Student: How can a binder cover helices that mix oily side chains with charged and polar ones, without stranding a charge away from water? That is the problem at this site on a bacterial nucleoid-associated protein.

The target is: MANMFEMLKQAGQIKKQAGRFQKVLASKICEVSSPDGKISIKVNGKMELLGIDISPDLLLPENKTKLEKMLLHTWQLAQKEIEKIIQEETKNILGDFGNLPF

The starting minibinder is: RREELRQLRASRRDLKELIREIKSLERRFDRFQRRQEREARRNGGGGIELRLLSLRRRQTRRKFRAFIRFLERFLEQFEEEEEEVEEEVEEEEA

A model of the two together, with the target as the first chain:
């Protein structure tokens, strides 16, 4: 058997699947809102923050502490959702490599 | 042959880049999950919640490291084949 040609083929397959994994992660966009809906945060599966939306009525000076607490809480919720996506896609992609110990 | 050697060298560079990218992603996820554990401890969390966060982090890390080890072993075999082809090209040019 020609080891060189088979290894080039396997390398191409590995690169294609790993590239798909990274592309799928980047394409998984999660938008999470605070319980009252006044703050939303958009994050992708590579943990990149894509956007923050804040209701104008929270932009008043008396709401500073509330806004800060709500932002932190909403960010933590978004990170939990992203972790689920990472676990699912790691399982999906790495399971395609057959007898790997995943 | 020289064309085959060029294909091997290009693929080796791509594999090395891939390993670096996967390692970088694993480090980012590990940092994120460790932060979640620190936040849980700081907020008086303990017992079951902290154990679950730790288990998830270890599971994710285990999967990434197994994949990285597979890639590194494959790269080693690939480099051995590249060396054999390099010797063949040198003999043909002699």
């Amino acid at each position: 058997m020609a080891n060189m040609f088979e290894m080039l083929k396997q390398a191409g397959q590995i690169k294609k699947q790993a590239g798909r994994f990274q592309k799928v992660l980047a394409s998984k966009i999660c938008e999470v809102s605070s319980p009252d809906g006044k703050i939303s945060i958009k994050v992708n599966g590579k943990m990149e923050l894509l956007g923050i939306d804040i209701s104008p009525d929270l932009l008043l000076p008396e709401n500073k502490t509330k806004l800060e607490k709500m932002l932190l809480h909403t960010w933590q919720l978004a990170q939990k959702e992203i972790e689920k996506i990472i676990q699912e896609e790691t399982k999906n992609i790495l399971g395609d490599f057959g007898n790997l110990p995943f | 042959r020289r064309e085959e050697l060029r294909q091997l060298r290009a693929s080796r560079r791509d594999l090395k880049e891939l390993i670096r990218e996967i390692k970088s992603l694993e480090r980012r996820f590990d940092r994120f999950q460790r932060r979640q554990e620190r936040e849980a401890r700081r907020n008086g969390g303990g017992g079951i919640e902290l154990r679950l966060l730790s288990l998830r982090r270890r599971q994710t890390r285990r999967k990434f490291r197994a994949f990285i080890r597979f890639l590194e072993r494959f790269l080693e075999q690939f480099e051995e084949e590249e060396e054999e082809v390099e010797e063949e090209v040198e003999e043909e040019e002699a």

Tutor: Each design is compared with the running best, initially that sequence. All structures and binding effects here are computed predictions, not experimental findings.

Student: In the binder's first helix, Ser11 grazes target Leu8 and Ala11, and Leu25 rests on target Phe21. Could S11G with L25M cost the binder some grip?

Tutor: Yes, the predicted grip loosens. Met25 keeps target Phe21, but Gly11 has no steady partner. Glycine may destabilize the helix. We keep the starting design.

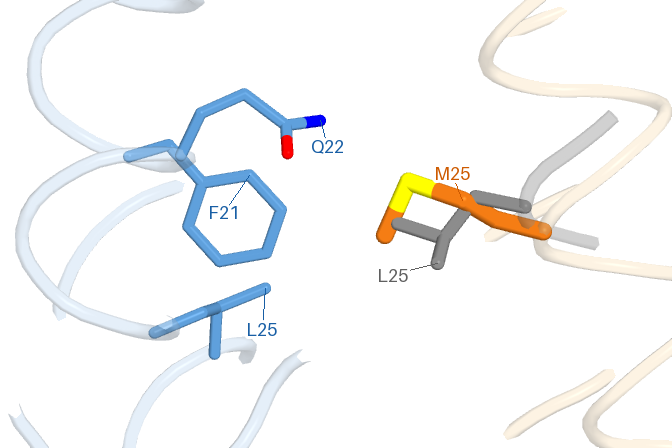
L25M beside target Phe21, Gln22 and Leu25, with the old side chain gray, the new orange and target residues blue. Each close-up shows one of several predicted models, with close polar atoms joined by dashes; only those that persist from model to model count as bonds in the text.

Student: Binder Leu8 touches target Met4 and Leu8; Gln77, in the second helix, brushes target Met7. How does L8A with Q77R compare?

Tutor: It probably outperforms the start, becoming the running best. Ala8 keeps target Met4, which binder Phe78 now reaches, while Arg77 only skims the target. A smaller side chain may let neighbors settle closer.

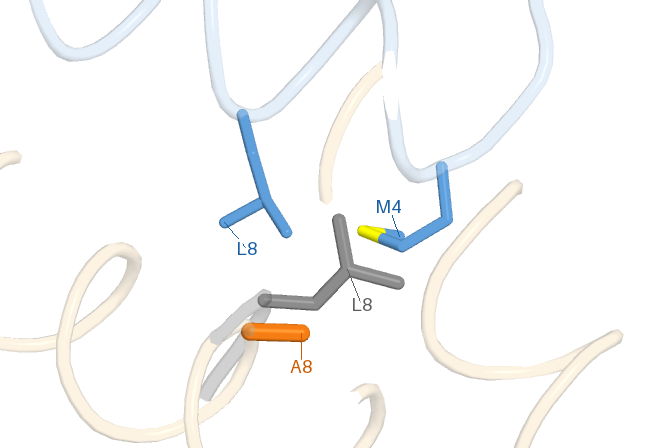
L8A beside target Met4 and Leu8.

Student: Binder Glu4 touches target Met4, Phe32 covers a patch around target Met47, and Leu71 grazes target Ile14. Do E4L, F32V and L71Y weaken binding?

Tutor: Yes, in the prediction. Tyr71 hydrogen-bonds to target Gln17, but the binder shifts and its Phe29 leaves target Met47. No single swap can be blamed.

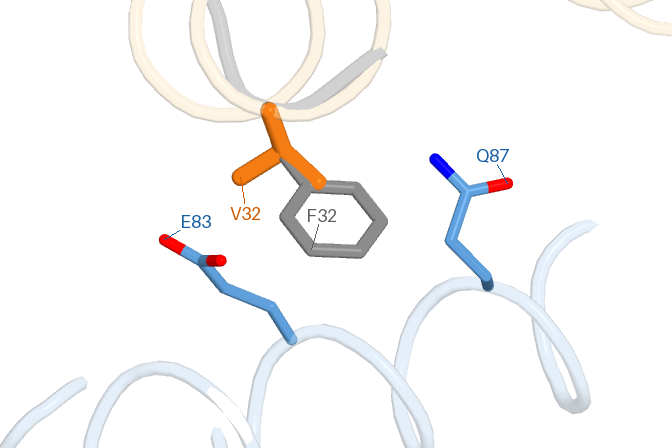
F32V near target Glu83 and Gln87, with the old binder overlaid on the new pose.

Student: Binder Leu53 and Glu91 lack steady target contacts. Is L53D with E91A enhancing, neutral or detrimental for affinity?

Tutor: Neutral, as modelled, so neither is kept. Asp53 only brushes target Gln87 and Ala91 stays unengaged, which may explain the indifference.

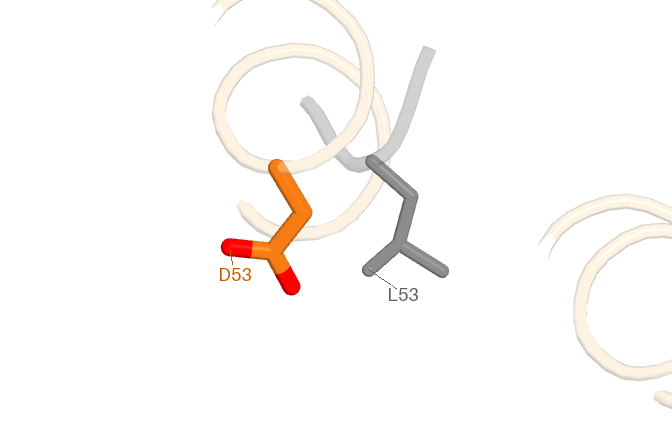
L53D, with the old binder overlaid on the new pose and no target residue close enough to draw.

Student: Binder Leu18 sits on target Ala18, and Phe78 on target Met4, Met7 and Leu8. With L18R and F78W, is the binder better, worse or equivalent?

Tutor: Predicted to be far worse. No reliable placement emerges, so new contacts cannot be read. Burying a charge or crowding in a larger ring could be responsible.

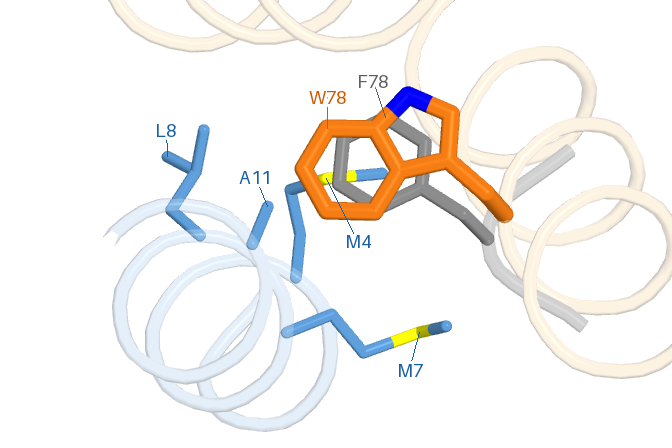
F78W with target Met4, Met7, Leu8 and Ala11.

Student: Binder Leu25 now touches target Lys46, while Leu53 remains unengaged. Could L25F with L53D cost some grip?

Tutor: No, the predicted grip tightens, and both carry forward. Phe25 spans target Leu25, Lys46, Met47 and Ile86. Asp53 has no steady partner and appears in an earlier neutral design, hinting that the ring helps by filling this largely oily patch.

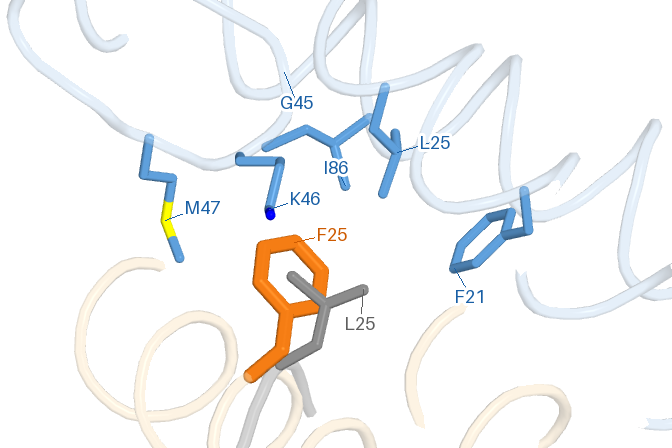
L25F among target Leu25, Lys46, Met47 and Ile86.

Student: Binder Leu15 meets target Ala11, and Glu82 grazes target Met4. How does L15F with E82I compare?

Tutor: It probably matches the running best, which stays. Phe15 adds target Ile14 and Lys15. Ile82 settles on target Met4 as binder Phe78 loses it, perhaps an even trade.

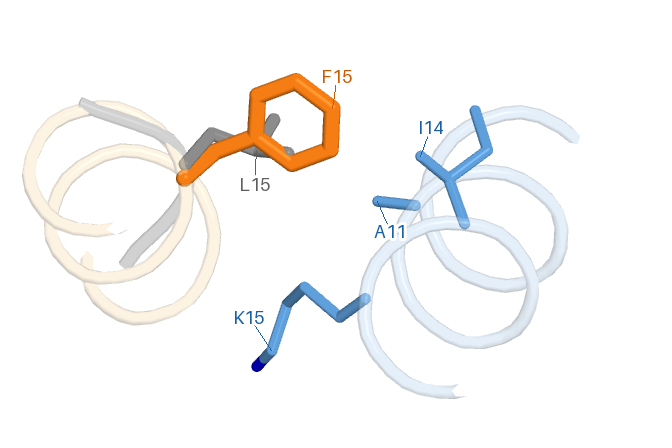
L15F beside target Ala11, Ile14 and Lys15.

Student: Binder Leu18 touches target Lys15 and Ala18; Phe32 touches target Met47, Gln79 and Glu83. Do L18F and F32R weaken binding?

Tutor: Yes, computed binding weakens. Phe18 reaches target Phe21 and Arg32 forms a salt bridge with target Glu83, but binder Phe25 loses target Lys46 and Met47. That disturbance may outweigh the gains.

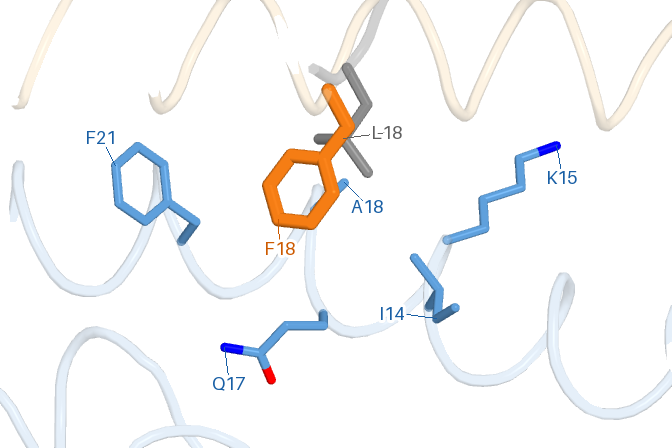
L18F beside target Ile14, Gln17, Ala18 and Phe21.

Student: Binder Phe25 occupies its oily patch, Gln36 meets target Glu83, and Thr60 meets target Gln87 and Thr90. With F25Y, Q36R and T60R: better, worse or equivalent?

Tutor: A far worse binder, by prediction. Arg36 pairs with target Glu83, but binder Arg57 loses that salt bridge, and Arg60 lacks the target Thr90 contact. Tyrosine's hydroxyl may also be costly in oily surroundings.

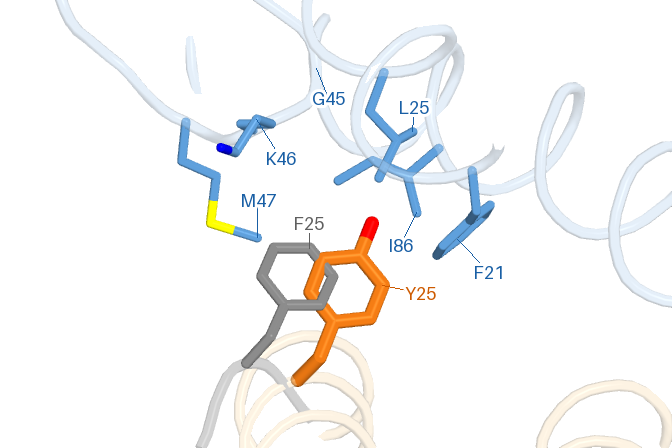
F25Y among target Phe21, Leu25, Met47 and Ile86.

Student: Binder Phe32 still touches target Met47, Gln79 and Glu83; Lys63 skims target Lys91 and Leu94; Phe64 meets target Phe21 and Leu94. Could F32V, K63L and F64L cost some grip?

Tutor: No, the modelled grip tightens, giving a new running best. Val32 keeps target Gln79, Leu63 lies against target Thr90, Lys91 and Leu94, and Leu64 against target Ile86 and Thr90. Leucines may fit this helix more snugly, though the three swaps share the credit.

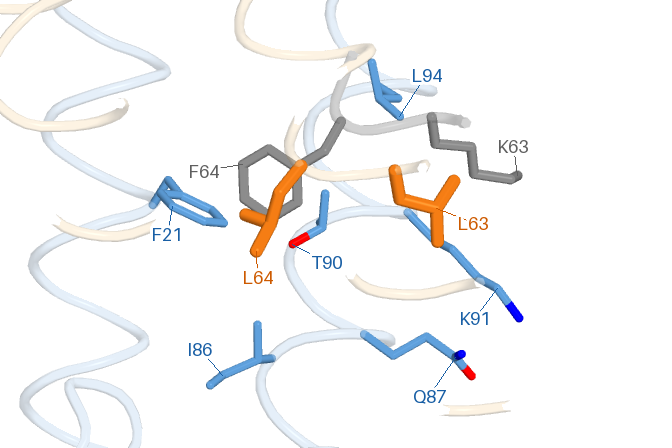
F64L and K63L near target Ile86, Thr90, Lys91 and Leu94.

Student: Binder Glu4 touches target Met4, and Arg56 forms a salt bridge with target Glu83. How does E4T with R56Q compare?

Tutor: It probably matches the running best and is set aside. Thr4 keeps target Met4, while Gln56 gives up the bridge, which therefore seems dispensable.

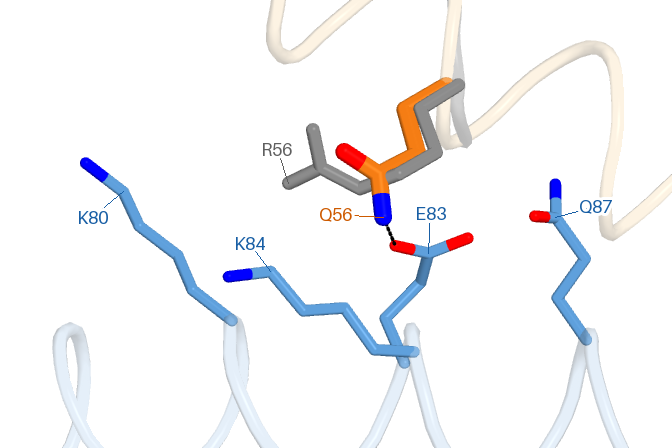
R56Q near target Glu83, Lys84 and Gln87.

Student: With binder Glu4 on target Met4 and Leu71 on target Phe97, do E4D and L71N weaken binding?

Tutor: Yes, they are predicted to. Asp4 loses target Met4, and Asn71 merely grazes target Ile14 and Phe97. Short polar side chains may cover these oily residues poorly.

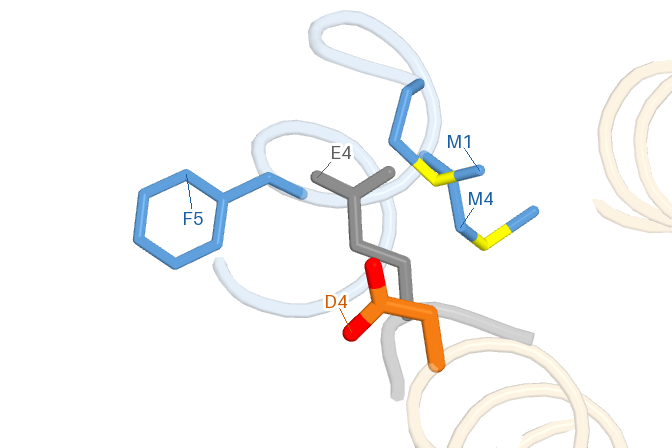
E4D near target Met1, Met4 and Phe5.

Student: Binder Val32 meets target Gln79, and Phe74 covers target Met7, Gln10, Ala11 and Ile14. Is V32H with F74V enhancing, neutral or detrimental?

Tutor: Detrimental to predicted affinity. His32 hydrogen-bonds to target Gln79, but Val74 reaches only target Ile14 and Phe102. Losing the ring's broad coverage is a plausible cause.

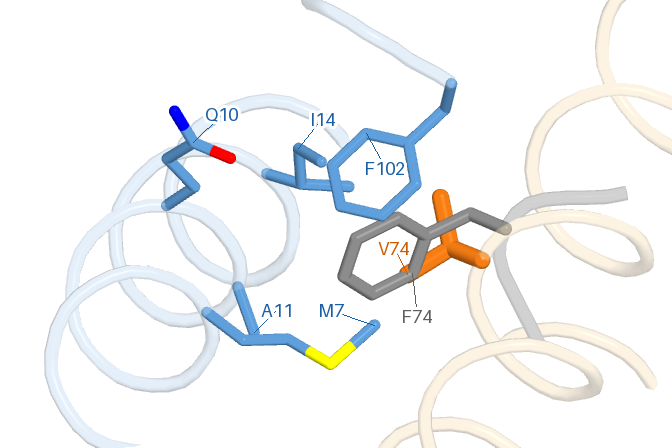
F74V with target Met7, Gln10, Ala11, Ile14 and Phe102.

Student: Binder Phe29 touches target Met47, Glu83 and Ile86; Glu81 hydrogen-bonds to target Met4's backbone. With F29L and E81Q: better, worse or equivalent?

Tutor: Equivalent in the model, so neither is kept. Leu29 retains target Met47 and Ile86. Gln81 loses the hydrogen bond but stays against target Asn3, Met4 and Met7, and that packing apparently suffices.

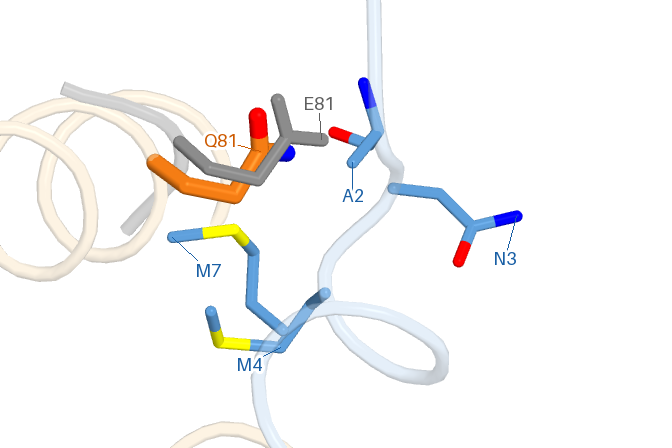
E81Q beside target Asn3, Met4 and Met7.

Student: Binder Arg56 pairs with target Glu83, and Phe70 touches target Ile14, Phe97 and Phe102. Could R56K with F70I cost some grip?

Tutor: No, the expected grip stays as before, as does the running best. Lys56 loses the bridge and Ile70 keeps only target Phe97. New contacts, such as binder Phe67 on target Ala18, may compensate.

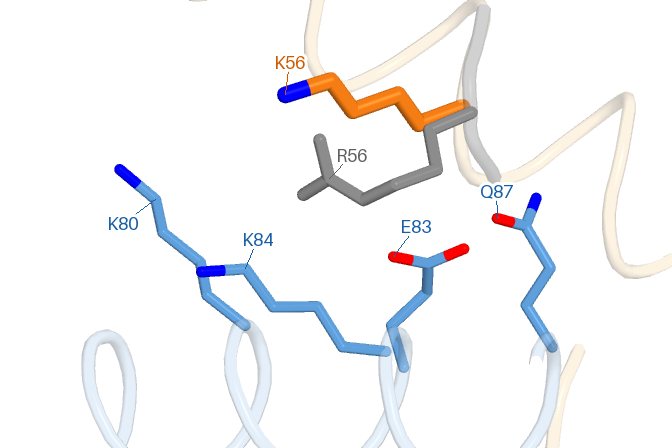
R56K near target Glu83, Lys84 and Gln87.

Student: Binder Leu71 rests on target Phe97, and Glu81 on target Asn3, Met4 and Met7. How does L71F with E81R compare?

Tutor: It probably underperforms the running best. Phe71 adds target Ile14 and Ala18, while Arg81 loses target Asn3 and the backbone hydrogen bond. Since Gln81 also lacks that bond, crowding at 71 or a positive charge near the target helix's start seems a likelier cause.

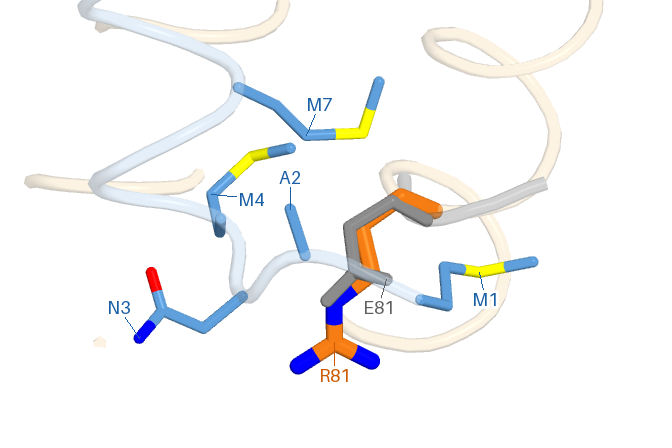
E81R beside target Asn3, Met4 and Met7.

Student: Which design comes out best overall?

Tutor: The one carrying L8A, Q77R, L25F, L53D, F32V, K63L and F64L. It is predicted to bind far better than the start, with a confidently modelled interface.

Its sequence is: RREELRQARASRRDLKELIREIKSFERRFDRVQRRQEREARRNGGGGIELRLDSLRRRQTRRLLRAFIRFLERFLERFEEEEEEVEEEVEEEEA

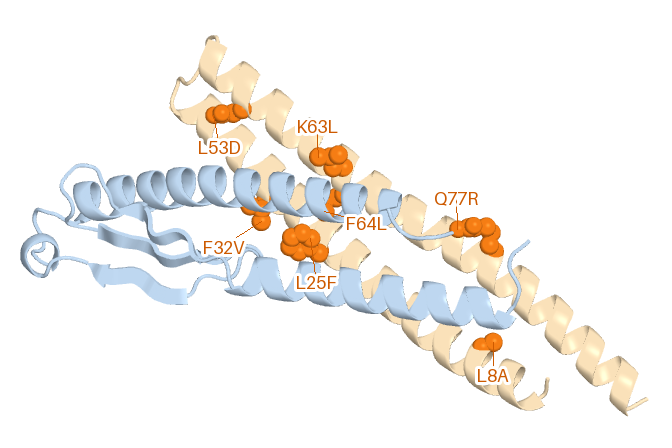
The final complex, with the target pale blue, the binder pale orange and changed side chains as orange spheres.

Student: What does this target want from a binder?

Tutor: The predictions favor a fitted hydrophobic face across both binder helices. Phe25 and a nonpolar residue at 29 cover target Met47 and Ile86, leucines at 63 and 64 meet target Thr90, and Phe74 and Phe78 cover the stretch around target Met7 and Ala11. Small side chains can serve at binder positions 8 and 32, and glutamate or glutamine at 81, while the salt bridge from 56 looks optional.

The predictions also favor keeping the binder's leucines at 18 and 71, and avoiding glycine at 11, tyrosine at 25, valine at 74, tryptophan at 78 and arginine at 81. Each of those swaps comes with others, so the individual warnings remain inferences.